Side-chain swaps in a minibinder against MarR

A loop tryptophan marked this site on MarR, the multiple antibiotic resistance protein of Gammaproteobacteria. A glutamate and an arginine lay just before it, and a nearby helix mixed nonpolar side chains with acidic ones.

Target sequence: MPDHVAKLLQQWQVVRPELDTSPMGIIGRIGRMEKCLMPAVESVIQQHGMSRIEFDLMATLRRANAPLTPTELYKTTMLSSGAVSSKLDTLVERQWVERLVNEQDRRSCRVVLTELGRSVIDPAVDDHVENQKKLLESLSSEEQVLLAKLLGKWLAEHEQKL

Starting minibinder, 67 residues: MSPKERRIKELKGVQSRLQGLARVVYDDGGLPPEVRRRRERAIAAAHLQVVYEIEALRKEVKREKAA

The predicted pose of the binder on its target:
Amino acid sequence: MPDHVAKLLQQWQVVRPELDTSPMGIIGRIGRMEKCLMPAVESVIQQHGMSRIEFDLMATLRRANAPLTPTELYKTTMLSSGAVSSKLDTLVERQWVERLVNEQDRRSCRVVLTELGRSVIDPAVDDHVENQKKLLESLSSEEQVLLAKLLGKWLAEHEQKL
Amino acid sequence: MSPKERRIKELKGVQSRLQGLARVVYDDGGLPPEVRRRRERAIAAAHLQVVYEIEALRKEVKREKAA
Repeated sequence: MPDHVAKLLQQWQVVRPELDTSPMGIIGRIGRMEKCLMPAVESVIQQHGMSRIEFDLMATLRRANAPLTPTELYKTTMLSSGAVSSKLDTLVERQWVERLVNEQDRRSCRVVLTELGRSVIDPAVDDHVENQKKLLESLSSEEQVLLAKLLGKWLAEHEQKL
Repeated sequence: MSPKERRIKELKGVQSRLQGLARVVYDDGGLPPEVRRRRERAIAAAHLQVVYEIEALRKEVKREKAA
């Protein structure tokens, strides 16, 4: 059954047959896939008590497995500093994250997962990955590998310009 | 201290005990991975319910003081 973007491309072919709209077939679907998939992704994360931003922060700290400065944390997540600051405060209040005081420079304090935070994020990551497997199940294993490779190639080019 | 504020303080004590349990699981190098994950899920689930109760009580206290 054709998807919405296939229908849009067909409509453009009728009214502007001279225009090559095939780039919309790729770029238009990226935006639409995010909108289609986001509710399912966020629902699983919310079962563990986190917003998507909070999950990304916790997962980043878990992967680092070491304290990070707020600057390192924001840079790794590609999130704005304003959006992240209030979410970090929530994680500290919940005792999932701890602020480490730098005695020589209080402006450079670092943040780290607590043991409780690790107990929160590890099961959440397990469920997140299992959900992603289900969301990808309409693609064969070979299609998933190729798609990941193509998206990685494309993303690497655009991240170099940041 | 209001009754809701006293309840918040009691729940913070429960959080401290749950943090202690998380440390015991973290420090136990002999746990099979399945057992470790099961205990982590139980601790996290219990802690999340305590967090939700504290957050709800804090909202009620704030509204009562604003009224």

All structures and binding effects described here were computed, not measured. The binder met the site with two helices, and each mutant was made from and compared with the working design, the best one up to that point. Residues belong to the binder unless marked as the target's.

The mutant with tyrosine in place of Arg41 was predicted to bind far worse. On helix 2, the arginine had rested against target Pro123 and formed a salt bridge with target Asp127. Tyrosine kept the proline contact and reached target His48, but offered the aspartate only a hydrogen bond, suggesting that the charge mattered.

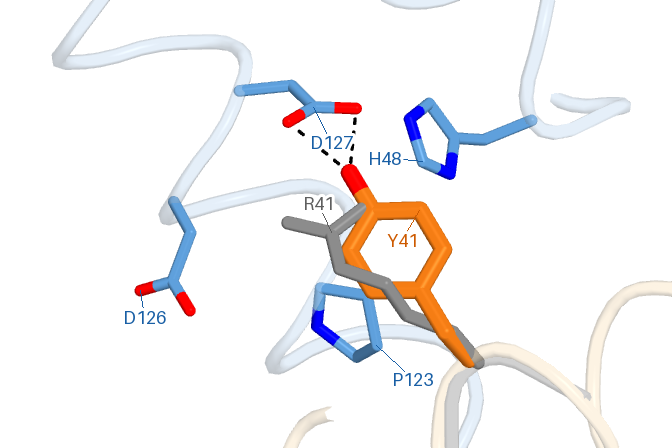
Tyrosine (orange) in place of Arg41 (gray), with target His48, Pro123, Asp126 and Asp127 (blue). The close-ups each come from a single predicted structure, whose polar contacts are dashed; the text follows the consensus of the predictions, so the two can differ.

With phenylalanine in place of Tyr52, the modelled interaction was weakened. This helix 2 tyrosine had only grazed target Gln46, Gly49 and Arg94, while phenylalanine settled against the glycine. The cost may have been indirect, since Gln19 lost a hydrogen bond to the backbone of target Gln95 and Arg37 left target Pro123.

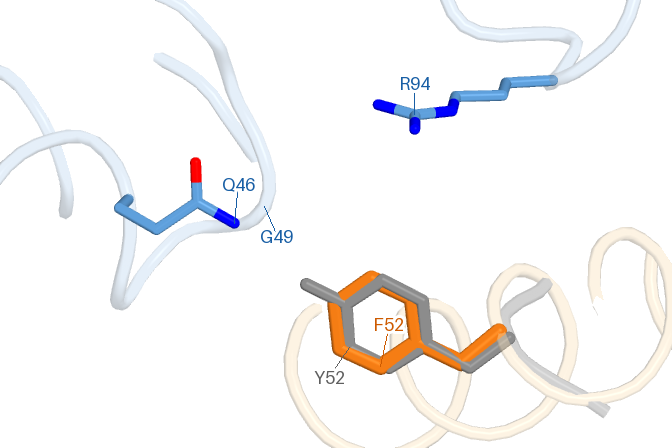
Phenylalanine in place of Tyr52, with target Gln46, Gly49 and Arg94.

Asparagine in place of Gln19, together with lysine in place of Arg37, gave a looser predicted binder. On helix 1, the shorter amide still bonded to the backbone of target Leu116 but no longer to that of target Gln95. On helix 2, lysine gave up arginine's packing along target Asp122, Pro123 and Asp126, and its salt bridge to the last. Either loss of reach could have been responsible.

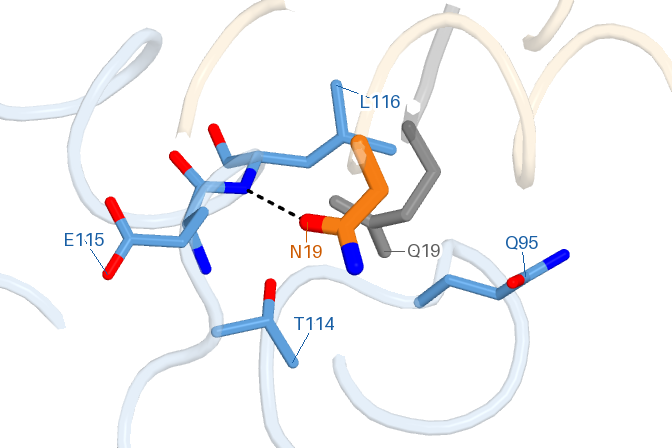
Asparagine in place of Gln19, with target Gln95, Thr114, Glu115 and Leu116.

The complex with proline in place of Glu55 was computed to be far looser. The glutamate's salt bridge to target Arg94 disappeared, and proline made no lasting contact. Lacking a backbone amide hydrogen, proline may also have disturbed helix 2.

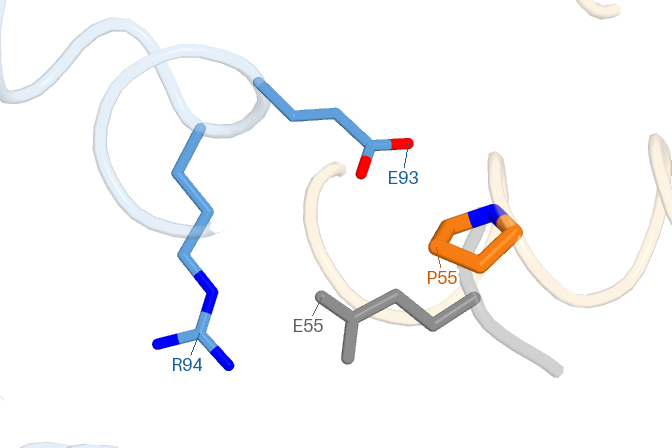
Proline in place of Glu55, with target Glu93 and Arg94.

For tyrosine in place of Arg37, the predicted change in binding was a large decrease. The ring merely brushed target Asp126, formerly a salt bridge partner, while Gln19 lost its bonds to the target backbone and Arg23 its bridge to target Glu115. A long, positive side chain probably suited this acidic patch better.

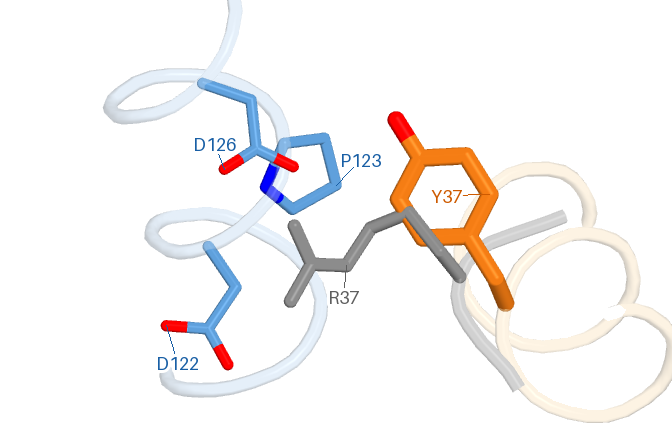
Tyrosine in place of Arg37, with target Asp122, Pro123 and Asp126.

Against the working design, arginine in place of Ala22 came out far weaker in the prediction. The helix 1 alanine had fitted against target Glu115 and Leu116. The mutant could not be placed reliably, so crowding was a plausible but unconfirmed cause.

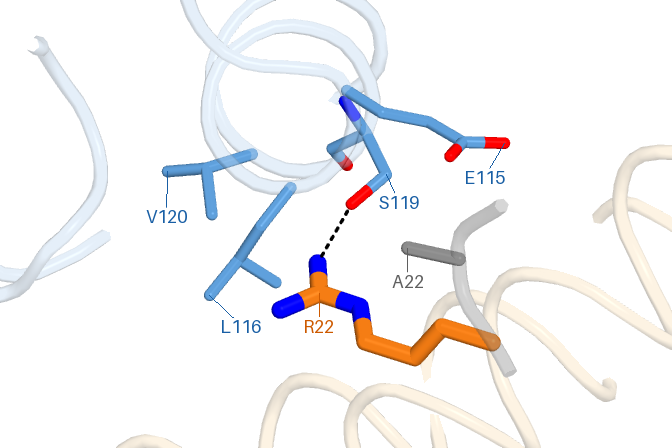
Arginine in place of Ala22, with target Glu115, Leu116, Ser119 and Val120.

The mutant with tyrosine in place of Ala22 and glycine in place of Arg23 was expected to bind far worse. Tyrosine lay against target Glu115, Arg118 and Ser119 and hydrogen-bonded to that arginine, but glycine surrendered the salt bridge to target Glu115. The ring's bulk, the lost charge or glycine's tendency to loosen helices could each have contributed.

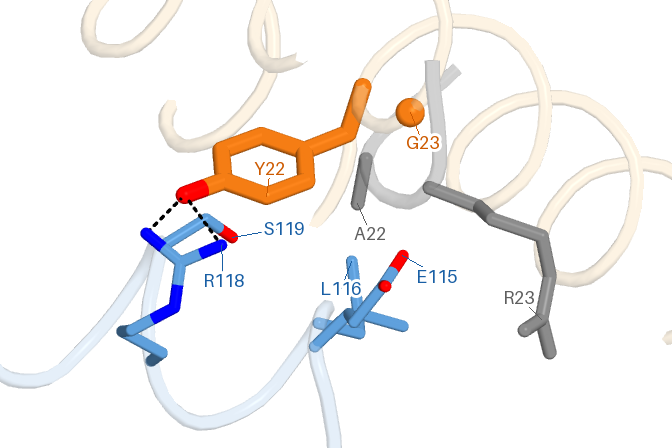
Tyrosine and glycine in place of Ala22 and Arg23, with target Glu115, Leu116, Arg118 and Ser119.

With glutamine in place of Ser16 and alanine in place of Val24, the predicted interaction was strengthened. Neither position touched the target consistently before or after, so contacts did not explain the gain. Both new residues favor helices more than the old ones and may have steadied helix 1. Both swaps entered the working design.

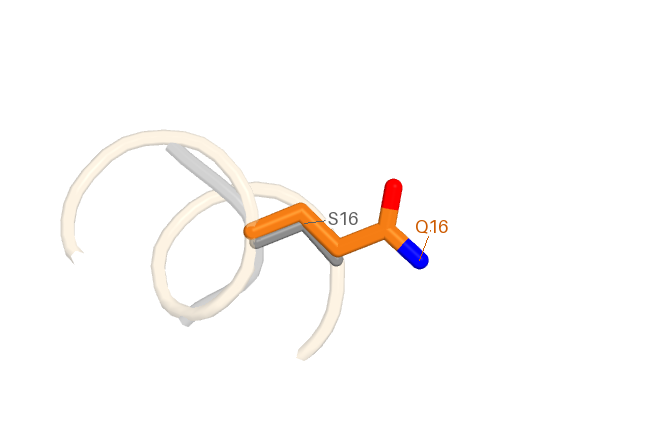
Glutamine in place of Ser16, with no target residue near enough to draw.

Asparagine in place of Ala22 made a looser binder in the model. Alanine's snug contact with target Glu115 and Leu116 gave way to glancing ones with target Glu115, Arg118 and Ser119, and both Gln15 and Gln19 lost contacts with target Gln95. The position appeared to prefer a small side chain.

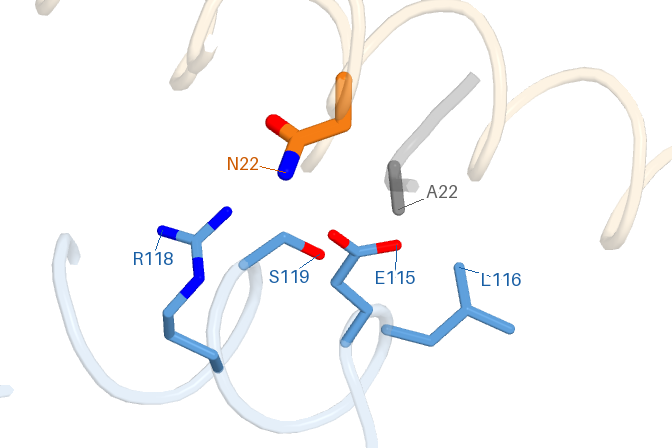
Asparagine in place of Ala22, with target Glu115, Leu116, Arg118 and Ser119.

The complex with glutamine in place of Asp27 was predicted to be about as tight as before. Neither residue engaged the target from this part of helix 1, which probably explained why the charge mattered little. The swap was not kept.

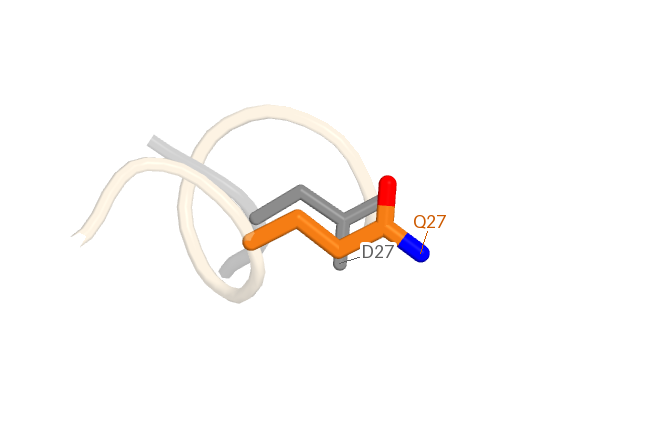
Glutamine in place of Asp27, with no target residue near enough to draw.

For isoleucine in place of Glu40, computed binding showed essentially no change. This helix 2 swap removed a negative charge close to target Asp122, kept the contact with target Ser119 and added one with target Pro123. Losses at Gln19 and Ala22 may have offset any benefit, and the glutamate stayed.

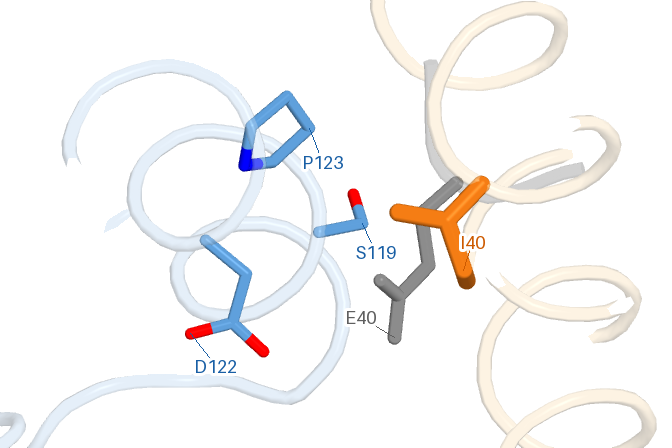
Isoleucine in place of Glu40, with target Ser119, Asp122 and Pro123.

Compared with the working design, glycine in place of Glu40 plus serine in place of Glu55 gave far weaker predicted binding. Glycine scarcely reached target Ser119, and serine lost the salt bridge to target Arg94. That loss echoed the proline mutant, although a more flexible helix 2 could also have been to blame.

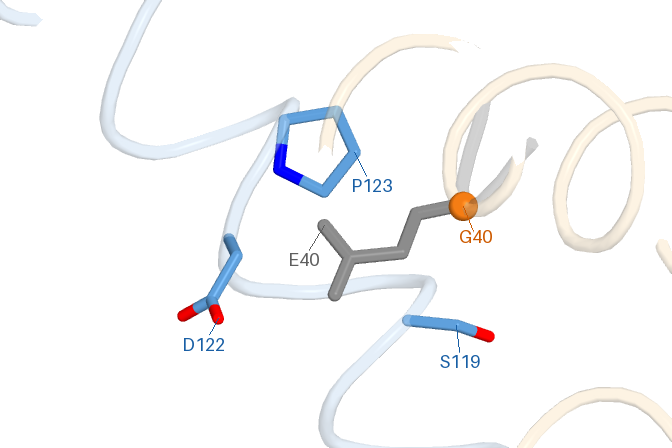
Glycine in place of Glu40, with target Ser119, Asp122 and Pro123.

The mutant with serine in place of His47 was predicted to bind better. From helix 2, serine kept the hydrogen bond to target Trp96 and the contact with target Leu116, but gave up histidine's packing against the tryptophan and its bond to the backbone of target Arg94. Gln15 now bonded to that backbone, Gln16 bonded to target Gln95, and Leu18 met target Leu116, though Ala22 and Tyr26 each lost a contact. The smaller residue may have let helix 1 settle against the loop. This became the working design.

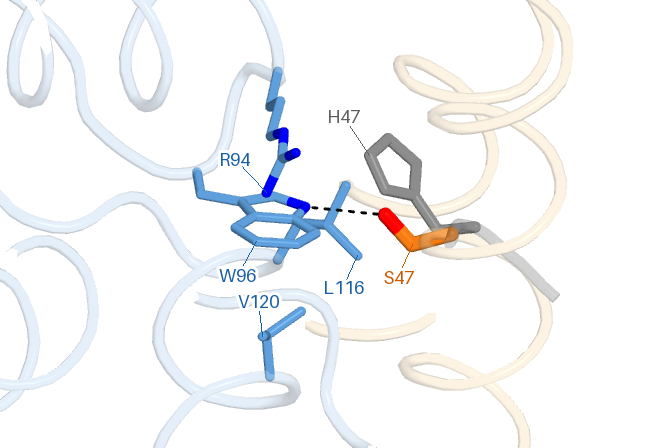
Serine in place of His47, with target Arg94, Trp96, Leu116 and Val120.

With methionine in place of Gln15, the modelled interaction kept about the same strength. Methionine still lay against target Gln95 but lost the backbone bond to target Arg94, and Lys12 lost its salt bridge to target Glu93. Renewed packing of Ala22 against target Leu116 may have compensated. Glutamine was retained.

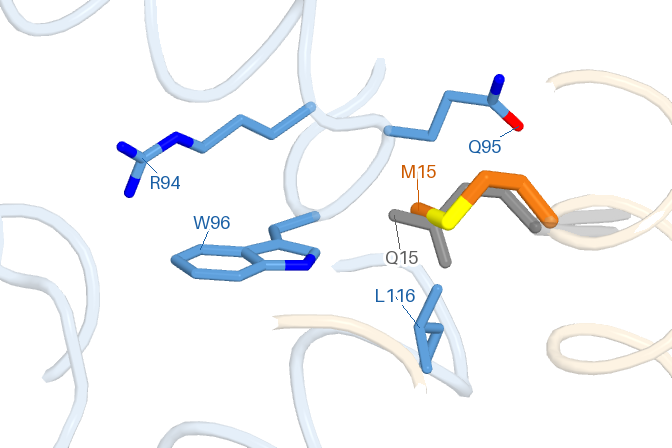
Methionine in place of Gln15, with target Arg94, Gln95, Trp96 and Leu116.

Aspartate in place of Gln16 gave a binder predicted to be about as tight as the working design. Both side chains hydrogen-bonded to target Gln95, so either polar group seemed adequate. The swap was not adopted.

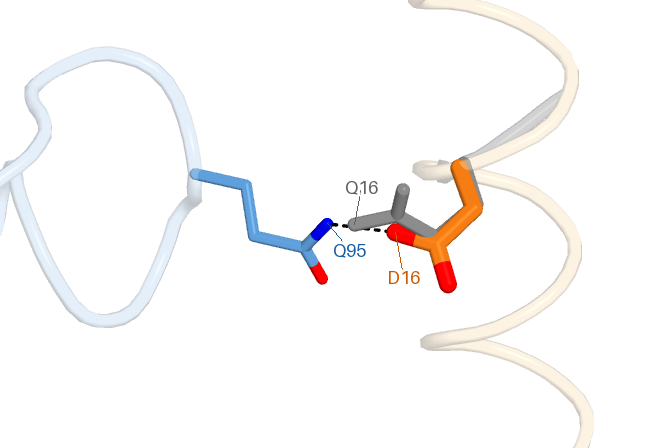
Aspartate in place of Gln16, with target Gln95.

The complex with serine in place of Arg23 was expected to be hardly different in strength. By this stage the arginine only leaned on target Glu115, without its earlier salt bridge. Serine did likewise, joined by Tyr26, so the charge seemed dispensable. The working design stood.

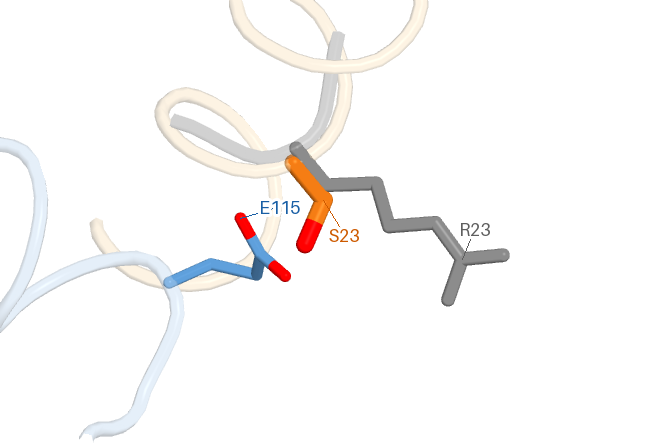
Serine in place of Arg23, with target Glu115.

For tyrosine in place of Arg58, the predicted change in affinity was negligible. Both residues lay against target Glu93 from helix 2, and tyrosine's hydrogen bond replaced the salt bridge. A new backbone hydrogen bond from Lys12 to target Gln95 may have helped balance the exchange. Arginine stayed.

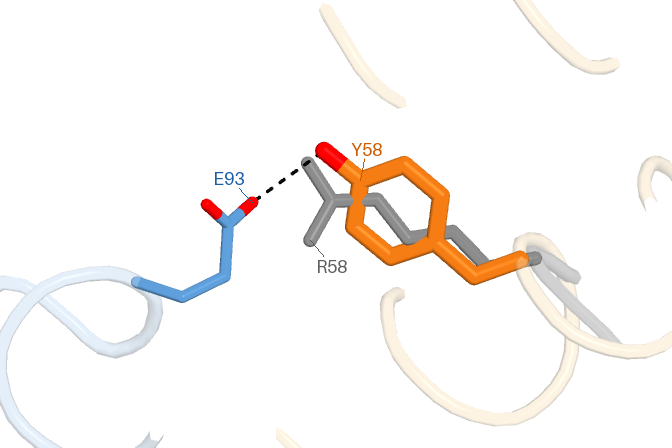
Tyrosine in place of Arg58, with target Glu93.

Phenylalanine in place of Tyr26, with alanine in place of Val51, was roughly equivalent to the working design in computed binding. The helix 1 ring met target Arg118 without its hydroxyl, and on helix 2 alanine still touched target Arg94 while losing target Trp96. The remaining packing apparently sufficed, but neither swap was carried forward.

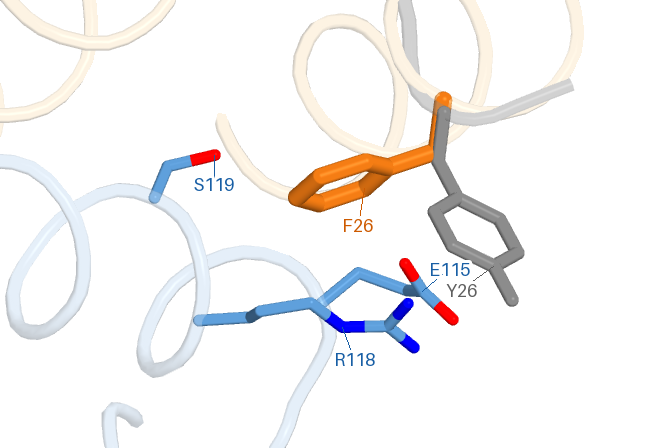
Phenylalanine in place of Tyr26, with target Glu115, Arg118 and Ser119.

The mutant with histidine in place of Ala44 and phenylalanine in place of Ser47 was predicted to bind far worse. Alanine had sat against target Val120, and serine had bonded to target Trp96. No trustworthy arrangement emerged for the mutant. Two rings may have overfilled this face of helix 2, and phenylalanine's side chain could not supply the hydrogen bond.

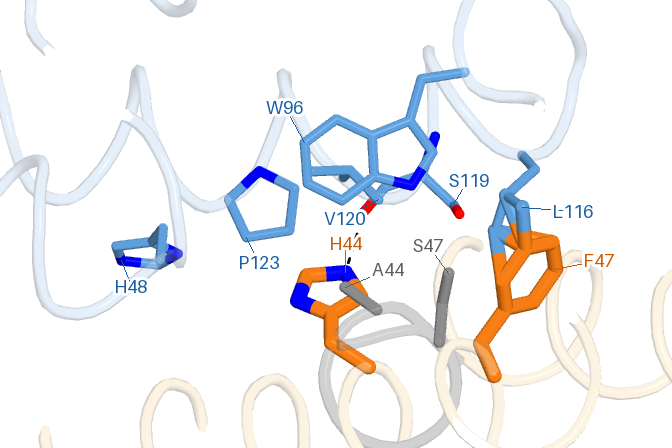
Histidine and phenylalanine in place of Ala44 and Ser47, with target residues including Trp96, Leu116 and Val120.

The best design carried glutamine in place of Ser16, alanine in place of Val24 and serine in place of His47. It was predicted to bind far better than the start, with a confidently modelled interface.

Final sequence: MSPKERRIKELKGVQQRLQGLARAVYDDGGLPPEVRRRRERAIAAASLQVVYEIEALRKEVKREKAA

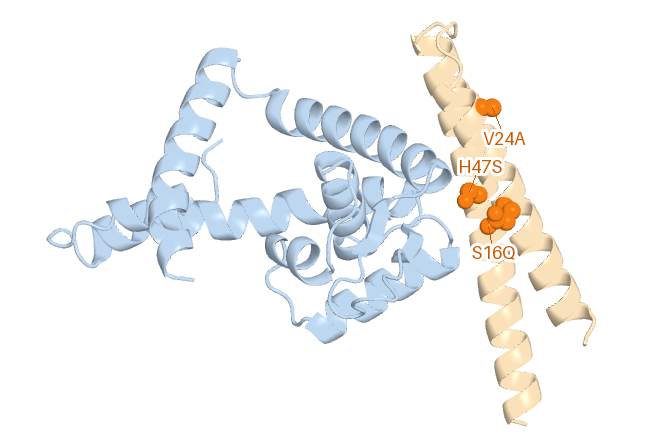
The final complex, with the target pale blue, the binder pale orange and the changed side chains as orange spheres.

Overall, the predictions favored small side chains at the center of the interface: alanine at binder positions 22 and 44, against target Glu115 and Val120, and serine at 47, hydrogen-bonded to target Trp96. Around them, Leu18 and Leu48 supplied nonpolar packing against target Leu116 and Trp96, and Gln19 reached the target backbone with its long amide. The leucines were never varied, and positions 19 and 44 changed only in double mutants.

Toward the edges, the predictions favored complementary charges, with Arg41 facing target Asp127 and Glu55 facing target Arg94. Arginine also fared best at 37, although it was not among the final contacts. Helix-friendly residues at 16 and 24 helped as a pair, while positions 15, 16, 23, 26, 27, 40, 51 and 58 each tolerated an alternative. The results argued against larger residues at 22, rings at 44 and 47 together, tyrosine at 37 or 41, and removing the hydroxyl of Tyr52. Every mutant that put proline or glycine into a helix was also predicted to bind far worse.